# Mutating a minibinder against a Scytonema HEAT repeat protein

The target is a HEAT repeat domain-containing protein from Scytonema sp. UIC 10036.

Target sequence: MRAEVVQELARSFKDDPDTLTILKANTNADDWKVRVVALRELARGFKDDPDTFTILKDYAKCNDSNIQKVALRELARGFKNDPDILNILKACASSDDSKVQKAALRELARGFKIDIQKDKELLKEIRQL

Starting binder: PSLEEVLKAFRKTFMRIKMIEEMNRLGIDEEEEEEEDEEEEEKIEEEEDKKIDKIRDIAKKKYDKLYDKIMAKL

Every structure and binding effect described here is computed, not measured.

## The binder's two helices

What does I17V+E32I, in helix 1 and the loop, do to the starting binder?

Result: The candidate is predicted to strengthen binding and becomes the baseline. The smaller V17 gives up target I116 but stays against D119, K120 and L123. I32 rests on target R110, whereas glutamate had no stable partner. Nonpolar contact with the arginine's stem may help, though neither mutation is tested alone.

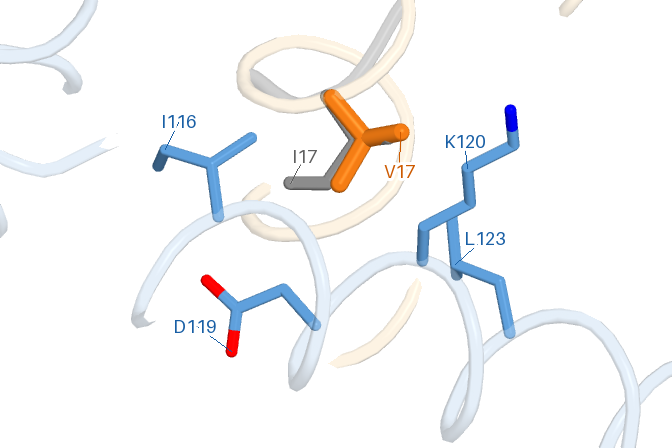
I17V beside target I116, D119, K120 and L123, with the old side chain gray, the new one orange and target residues blue. The close-ups each come from a single predicted structure, whose polar contacts are dashed; a bond that most other predictions lack is treated as absent in the text.

How does N24F+D49Q, with one mutation in each helix, compare?

Result: It is predicted to weaken binding greatly, and the baseline stands. Binder N24 only grazed target A109 and K113, while D49 lay against K102 and formed a salt bridge with R106. The candidate cannot be placed reliably on the target, so lost charge pairing and phenylalanine's bulk are only possible causes.

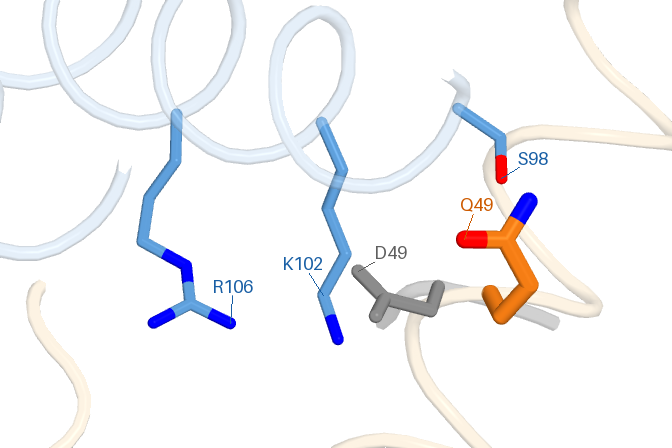
D49Q with target S98, K102 and R106.

What follows from I20V in helix 1 plus R56E in helix 2?

Result: Predicted binding is about the same, so neither is kept. V20 retains target A109 and I116 but no longer reaches L105 or L108. E56 removes a positive charge near target K102 but loses the hydrogen bonds to S98 and Q101. Reduced repulsion might offset the lost contacts.

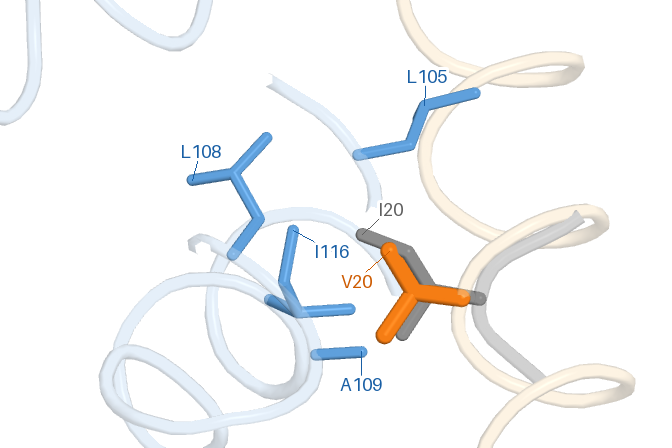
I20V with target L105, L108, A109 and I116.

Does E34P+R56K, in the loop and helix 2, make a difference?

Result: No real change in binding is predicted, and the baseline stays. P34 exchanges a salt bridge with target R44 for a backbone hydrogen bond. K56 still hydrogen-bonds to target Q101, though not S98. Both lost interactions appear dispensable.

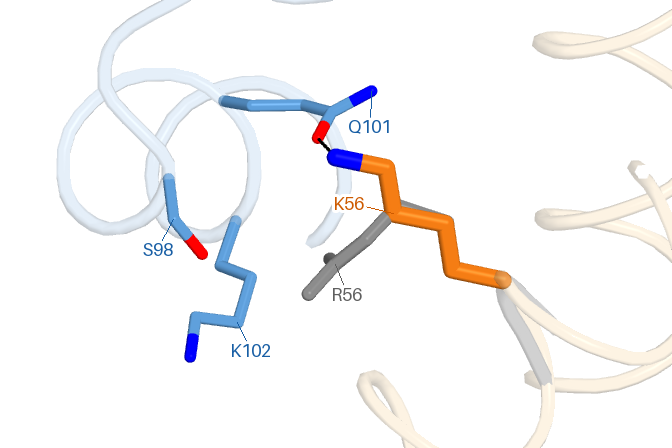
R56K with target S98, Q101 and K102.

What happens with N24I in helix 1 and E45D in helix 2?

Result: This pair is predicted to boost binding and joins I17V+E32I in the baseline. I24 settles against target K113, which asparagine hardly touched. The shorter D45 keeps the salt bridges to target K69 and R73, and adds both a salt bridge and a backbone hydrogen bond with R106. Closer packing and a better-placed acid could each contribute.

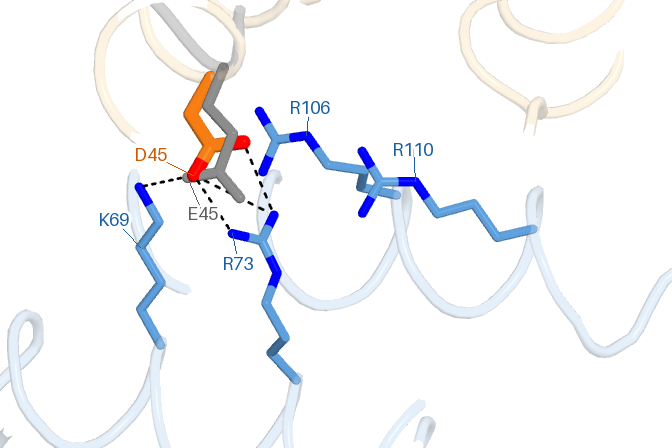
E45D with target K69, R73, R106 and R110.

How does helix 1 respond to I20H+E21I?

Result: The candidate is predicted to diminish binding sharply and is dropped. H20 hydrogen-bonds to the backbone of target L108 but loses L105. I21 touches target I116 and K120, without glutamate's salt bridge to K120. A polar ring probably suits the hydrophobic patch around position 20 poorly, although the mutations are not separated.

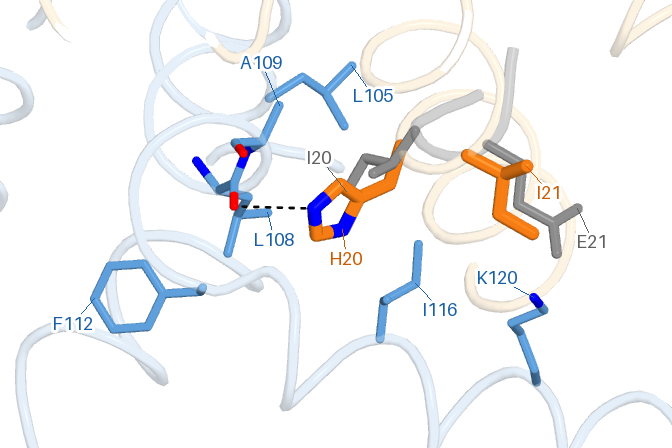
I20H+E21I with target L105, L108, A109, F112, I116 and K120.

## The loop and its neighbors

What is the effect of the loop mutations I28Y+E36R?

Result: Binding is predicted to weaken greatly, so the baseline holds. Y28, like isoleucine, only skims target A109 and R110, and position 36 shifts its faint contact from target R11 to R44. Elsewhere, binder D29, E34 and D45 lose some packing. A new positive charge near arginines may be unfavorable, but the contacts do little to explain so large a drop.

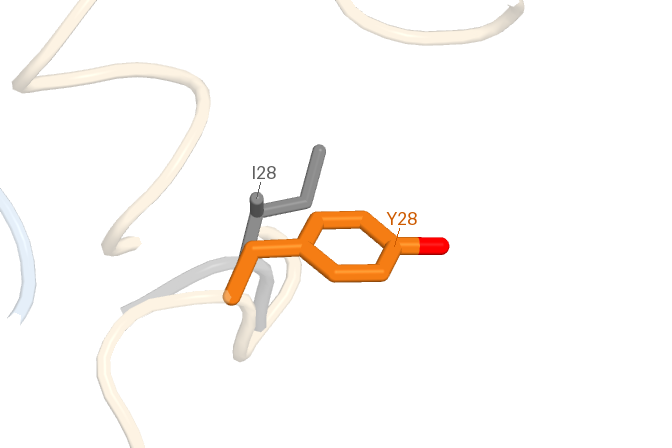
I28Y, with no target residue near enough to be drawn.

What about E21T in helix 1 together with E34P in the loop?

Result: Predicted binding holds steady, and the pair is not adopted. T21 loses the salt bridge and most contact with target K120, while P34 again meets target R44 through a backbone hydrogen bond. The charge at binder position 21 therefore seems optional.

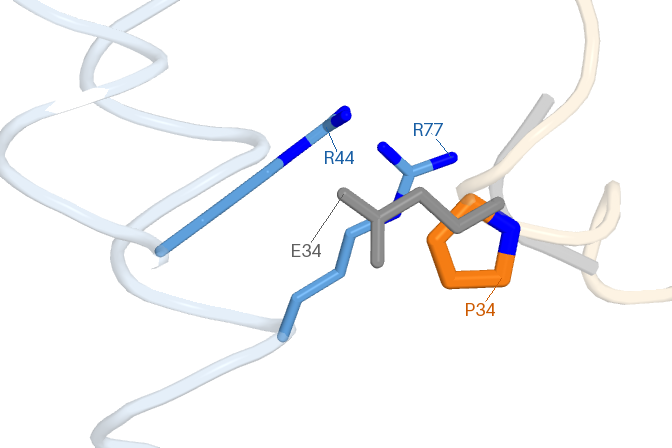
E34P with target R44 and R77.

How do the loop prolines of E31P+E34P fare?

Result: They leave predicted binding essentially unchanged and are set aside. Position 31 has no lasting partner before or after. P34 now leaves target R44 and merely brushes R77, suggesting that this stretch tolerates stiffening and is not an anchor.

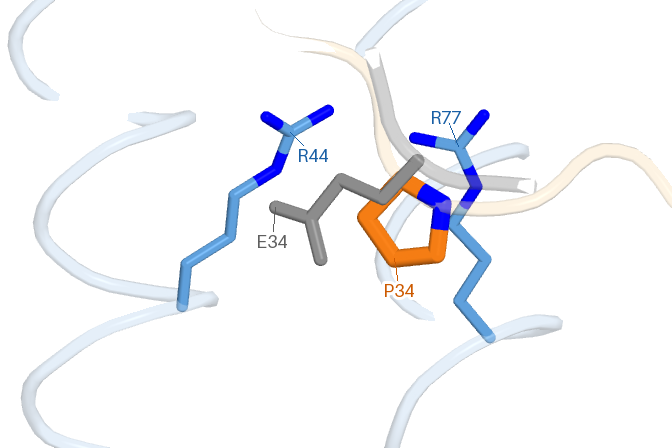
E34P with target R44 and R77.

What does I32Q in the loop do alongside E41I in helix 2?

Result: The candidate is predicted to bind much like the baseline, which stays. Q32 loses target R110, and I41 forfeits the salt bridges to target R73 and R77. Binder E38 meanwhile gains contact with target W32 and V36, which may compensate. The result casts doubt on crediting I32 for the earlier gain.

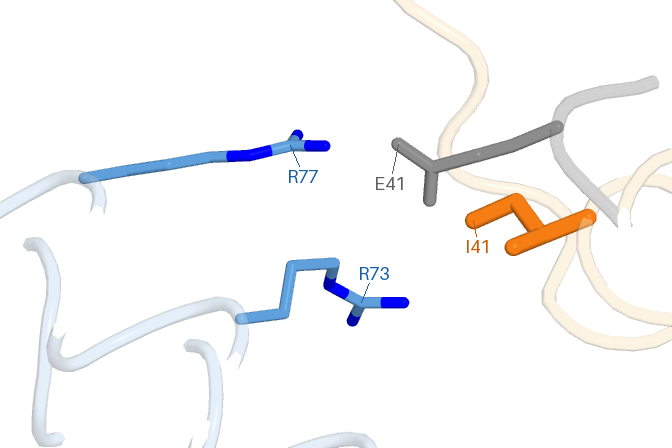
E41I with target R73 and R77.

Do the aromatic loop mutations E35F+E36W change anything?

Result: Little changes in predicted binding, and neither is retained. The glutamates only grazed target R44 and R11, and the rings find no consistent partner. Hydrophobic bulk presumably offers little without a surface to cover.

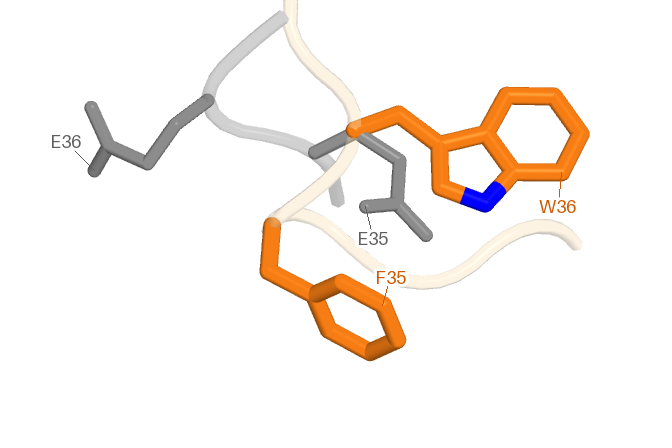
E35F+E36W, with the old binder laid onto the new pose and no target residue near enough to be drawn.

## The acidic face of helix 2

What comes of D45E+E48I in helix 2?

Result: Predicted binding is level with the baseline, which remains. E45 keeps its salt bridge to target R106 but loses K69 and R73. I48 lies against target R106 in place of salt bridges to R106 and R110. New packing, including binder I32 on R106, may make up the difference. Aspartate at 45 is apparently not essential.

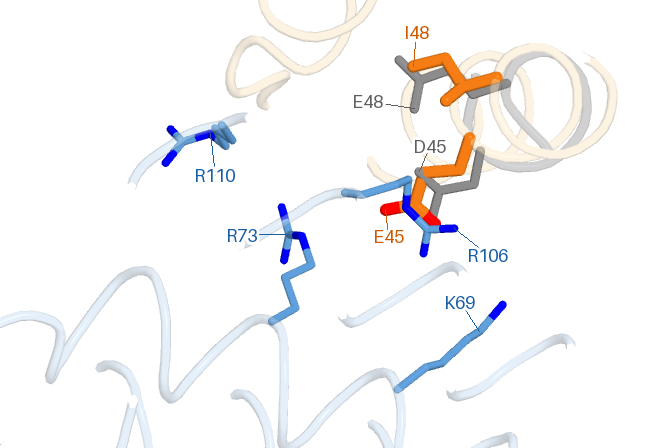
D45E+E48I with target K69, R73, R106 and R110.

How does E36I+E48Q, in the loop and helix 2, perform?

Result: Again no clear shift in binding is predicted, and nothing is carried forward. I36 has no stable contact, and neutral Q48 only brushes target R106 and R110. As with E48I, these salt bridges look expendable, perhaps because other binder acids remain nearby.

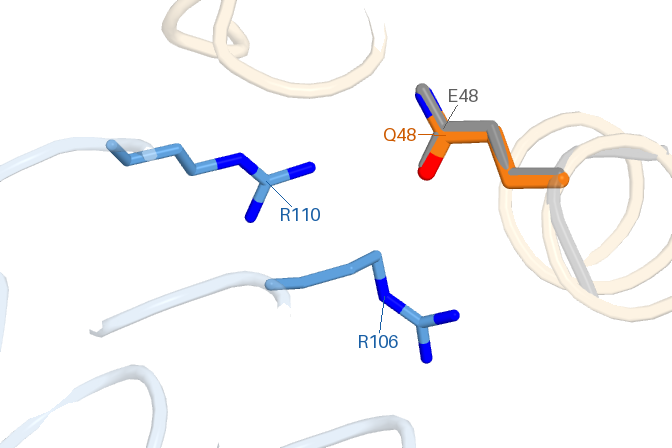
E48Q with target R106 and R110.

What happens with K12E in helix 1 and E41W in helix 2?

Result: The pair has little predicted effect on binding and is not kept. Position 12 touches target S94 with either charge. W41 rests on target R73 but cannot form glutamate's salt bridges to R73 and R77. Binder E38 now pairs with R73, possibly standing in.

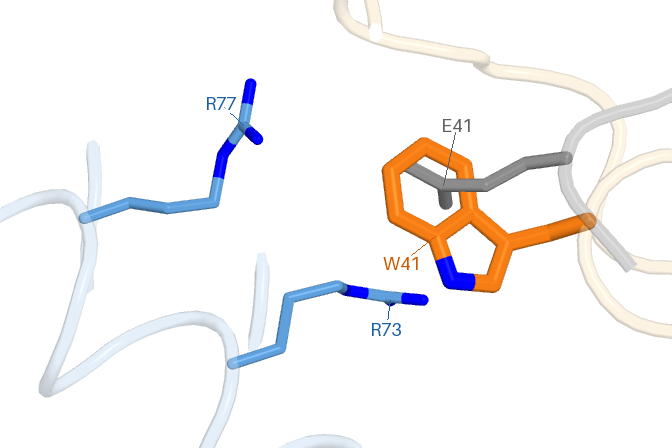
E41W with target R73 and R77.

## Charged residues along the interface

What does E34Q+E38K, in the loop and helix 2, do?

Result: It is predicted to diminish binding severely and is discarded. Q34 still touches target R44, without a salt bridge. K38 loses the packing and salt bridge with target R40 and only grazes W32. Since proline at 34 is tolerated, the likelier cause is the reversed charge at 38, facing a basic surface.

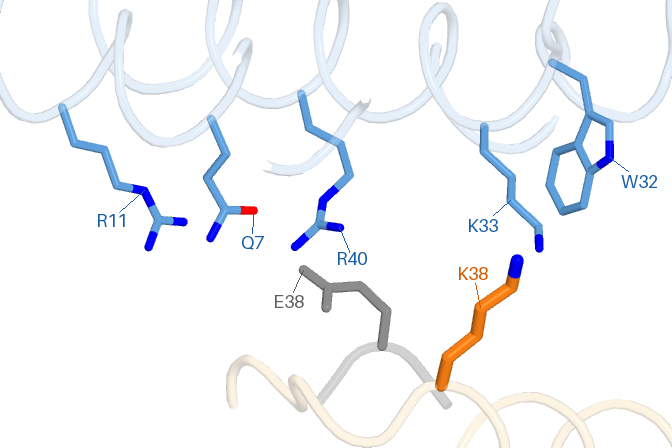
E38K with target Q7, R11, W32, K33 and R40.

How does E21N+D29Q, in helix 1 and the loop, turn out?

Result: Predicted binding weakens greatly, and the baseline is unchanged. N21 replaces the salt bridge to target K120 with a hydrogen bond. Q29 touches target A109, R110 and K113 but loses the salt bridge to K113. Because E21T is tolerated, suspicion falls on the lost charge at 29, though asparagine could also destabilize helix 1.

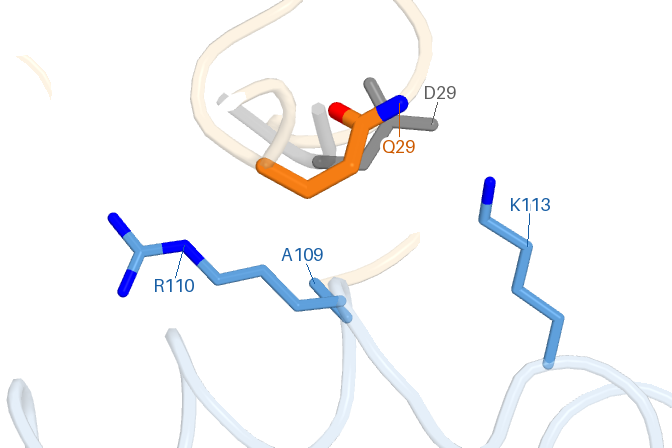
D29Q with target A109, R110 and K113.

What is the outcome of I24M in helix 1 plus D53E in helix 2?

Result: This candidate is predicted to weaken binding and is not kept. M24 still lies against target K113. E53 keeps the salt bridge to target K102 and adds a hydrogen bond to S98. The contacts do not explain the decline, though longer, more flexible side chains may cost more to hold in place.

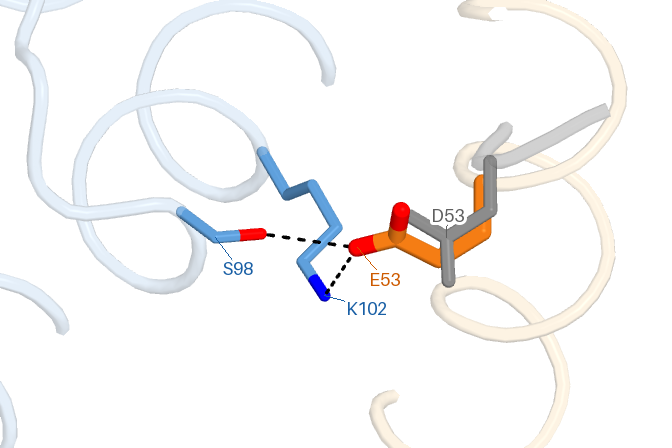
D53E with target S98 and K102.

## What the target wants from a binder

The best design overall carries I17V+N24I+E32I+E45D. It is predicted to bind more strongly than the starting binder, with a confidently modelled interface.

Final binder: PSLEEVLKAFRKTFMRVKMIEEMIRLGIDEEIEEEEDEEEEEKIDEEEDKKIDKIRDIAKKKYDKLYDKIMAKL

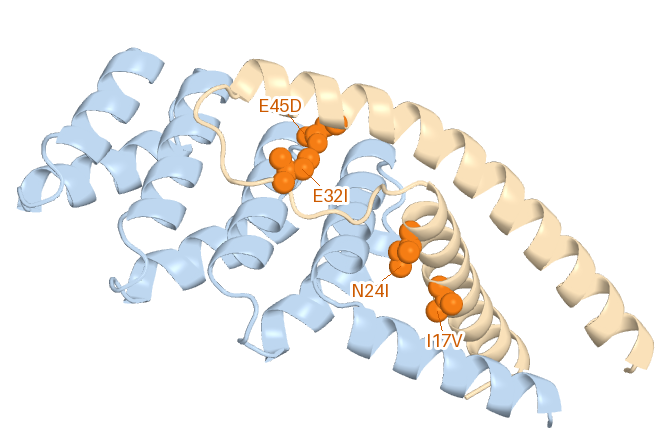
The final complex, with the target pale blue, the binder pale orange and side chains that differ from the start as orange spheres.

The predictions favor a largely nonpolar face on binder helix 1. F10, V17, M19, I20 and M23 cover a target patch that includes L105, L108, A109, I116, L123 and I126, while I24 meets K113 and R16 pairs with D119. Compact aliphatic side chains suit 17, 20 and 24. F10, R16, M19 and M23 are never mutated, so their roles rest on modelled contacts alone.

Along the loop and helix 2, the predictions favor acids facing the target's basic residues: binder D29 with K113, E38 with R40, D49 with R106 and D53 with K102. Position 45 accepts either acid near target R106. Binder positions 12, 31, 32, 34, 35, 41, 48 and 56 each tolerate substitution, so a salt bridge is not automatically an important one.

They disfavor candidates that neutralize 29 or 49, put positive charge at 36 or 38, place histidine at 20 or aromatic rings at 24 or 28, or lengthen 24 and 53 together. Each warning comes from paired mutations, so the blame on any single residue remains an inference.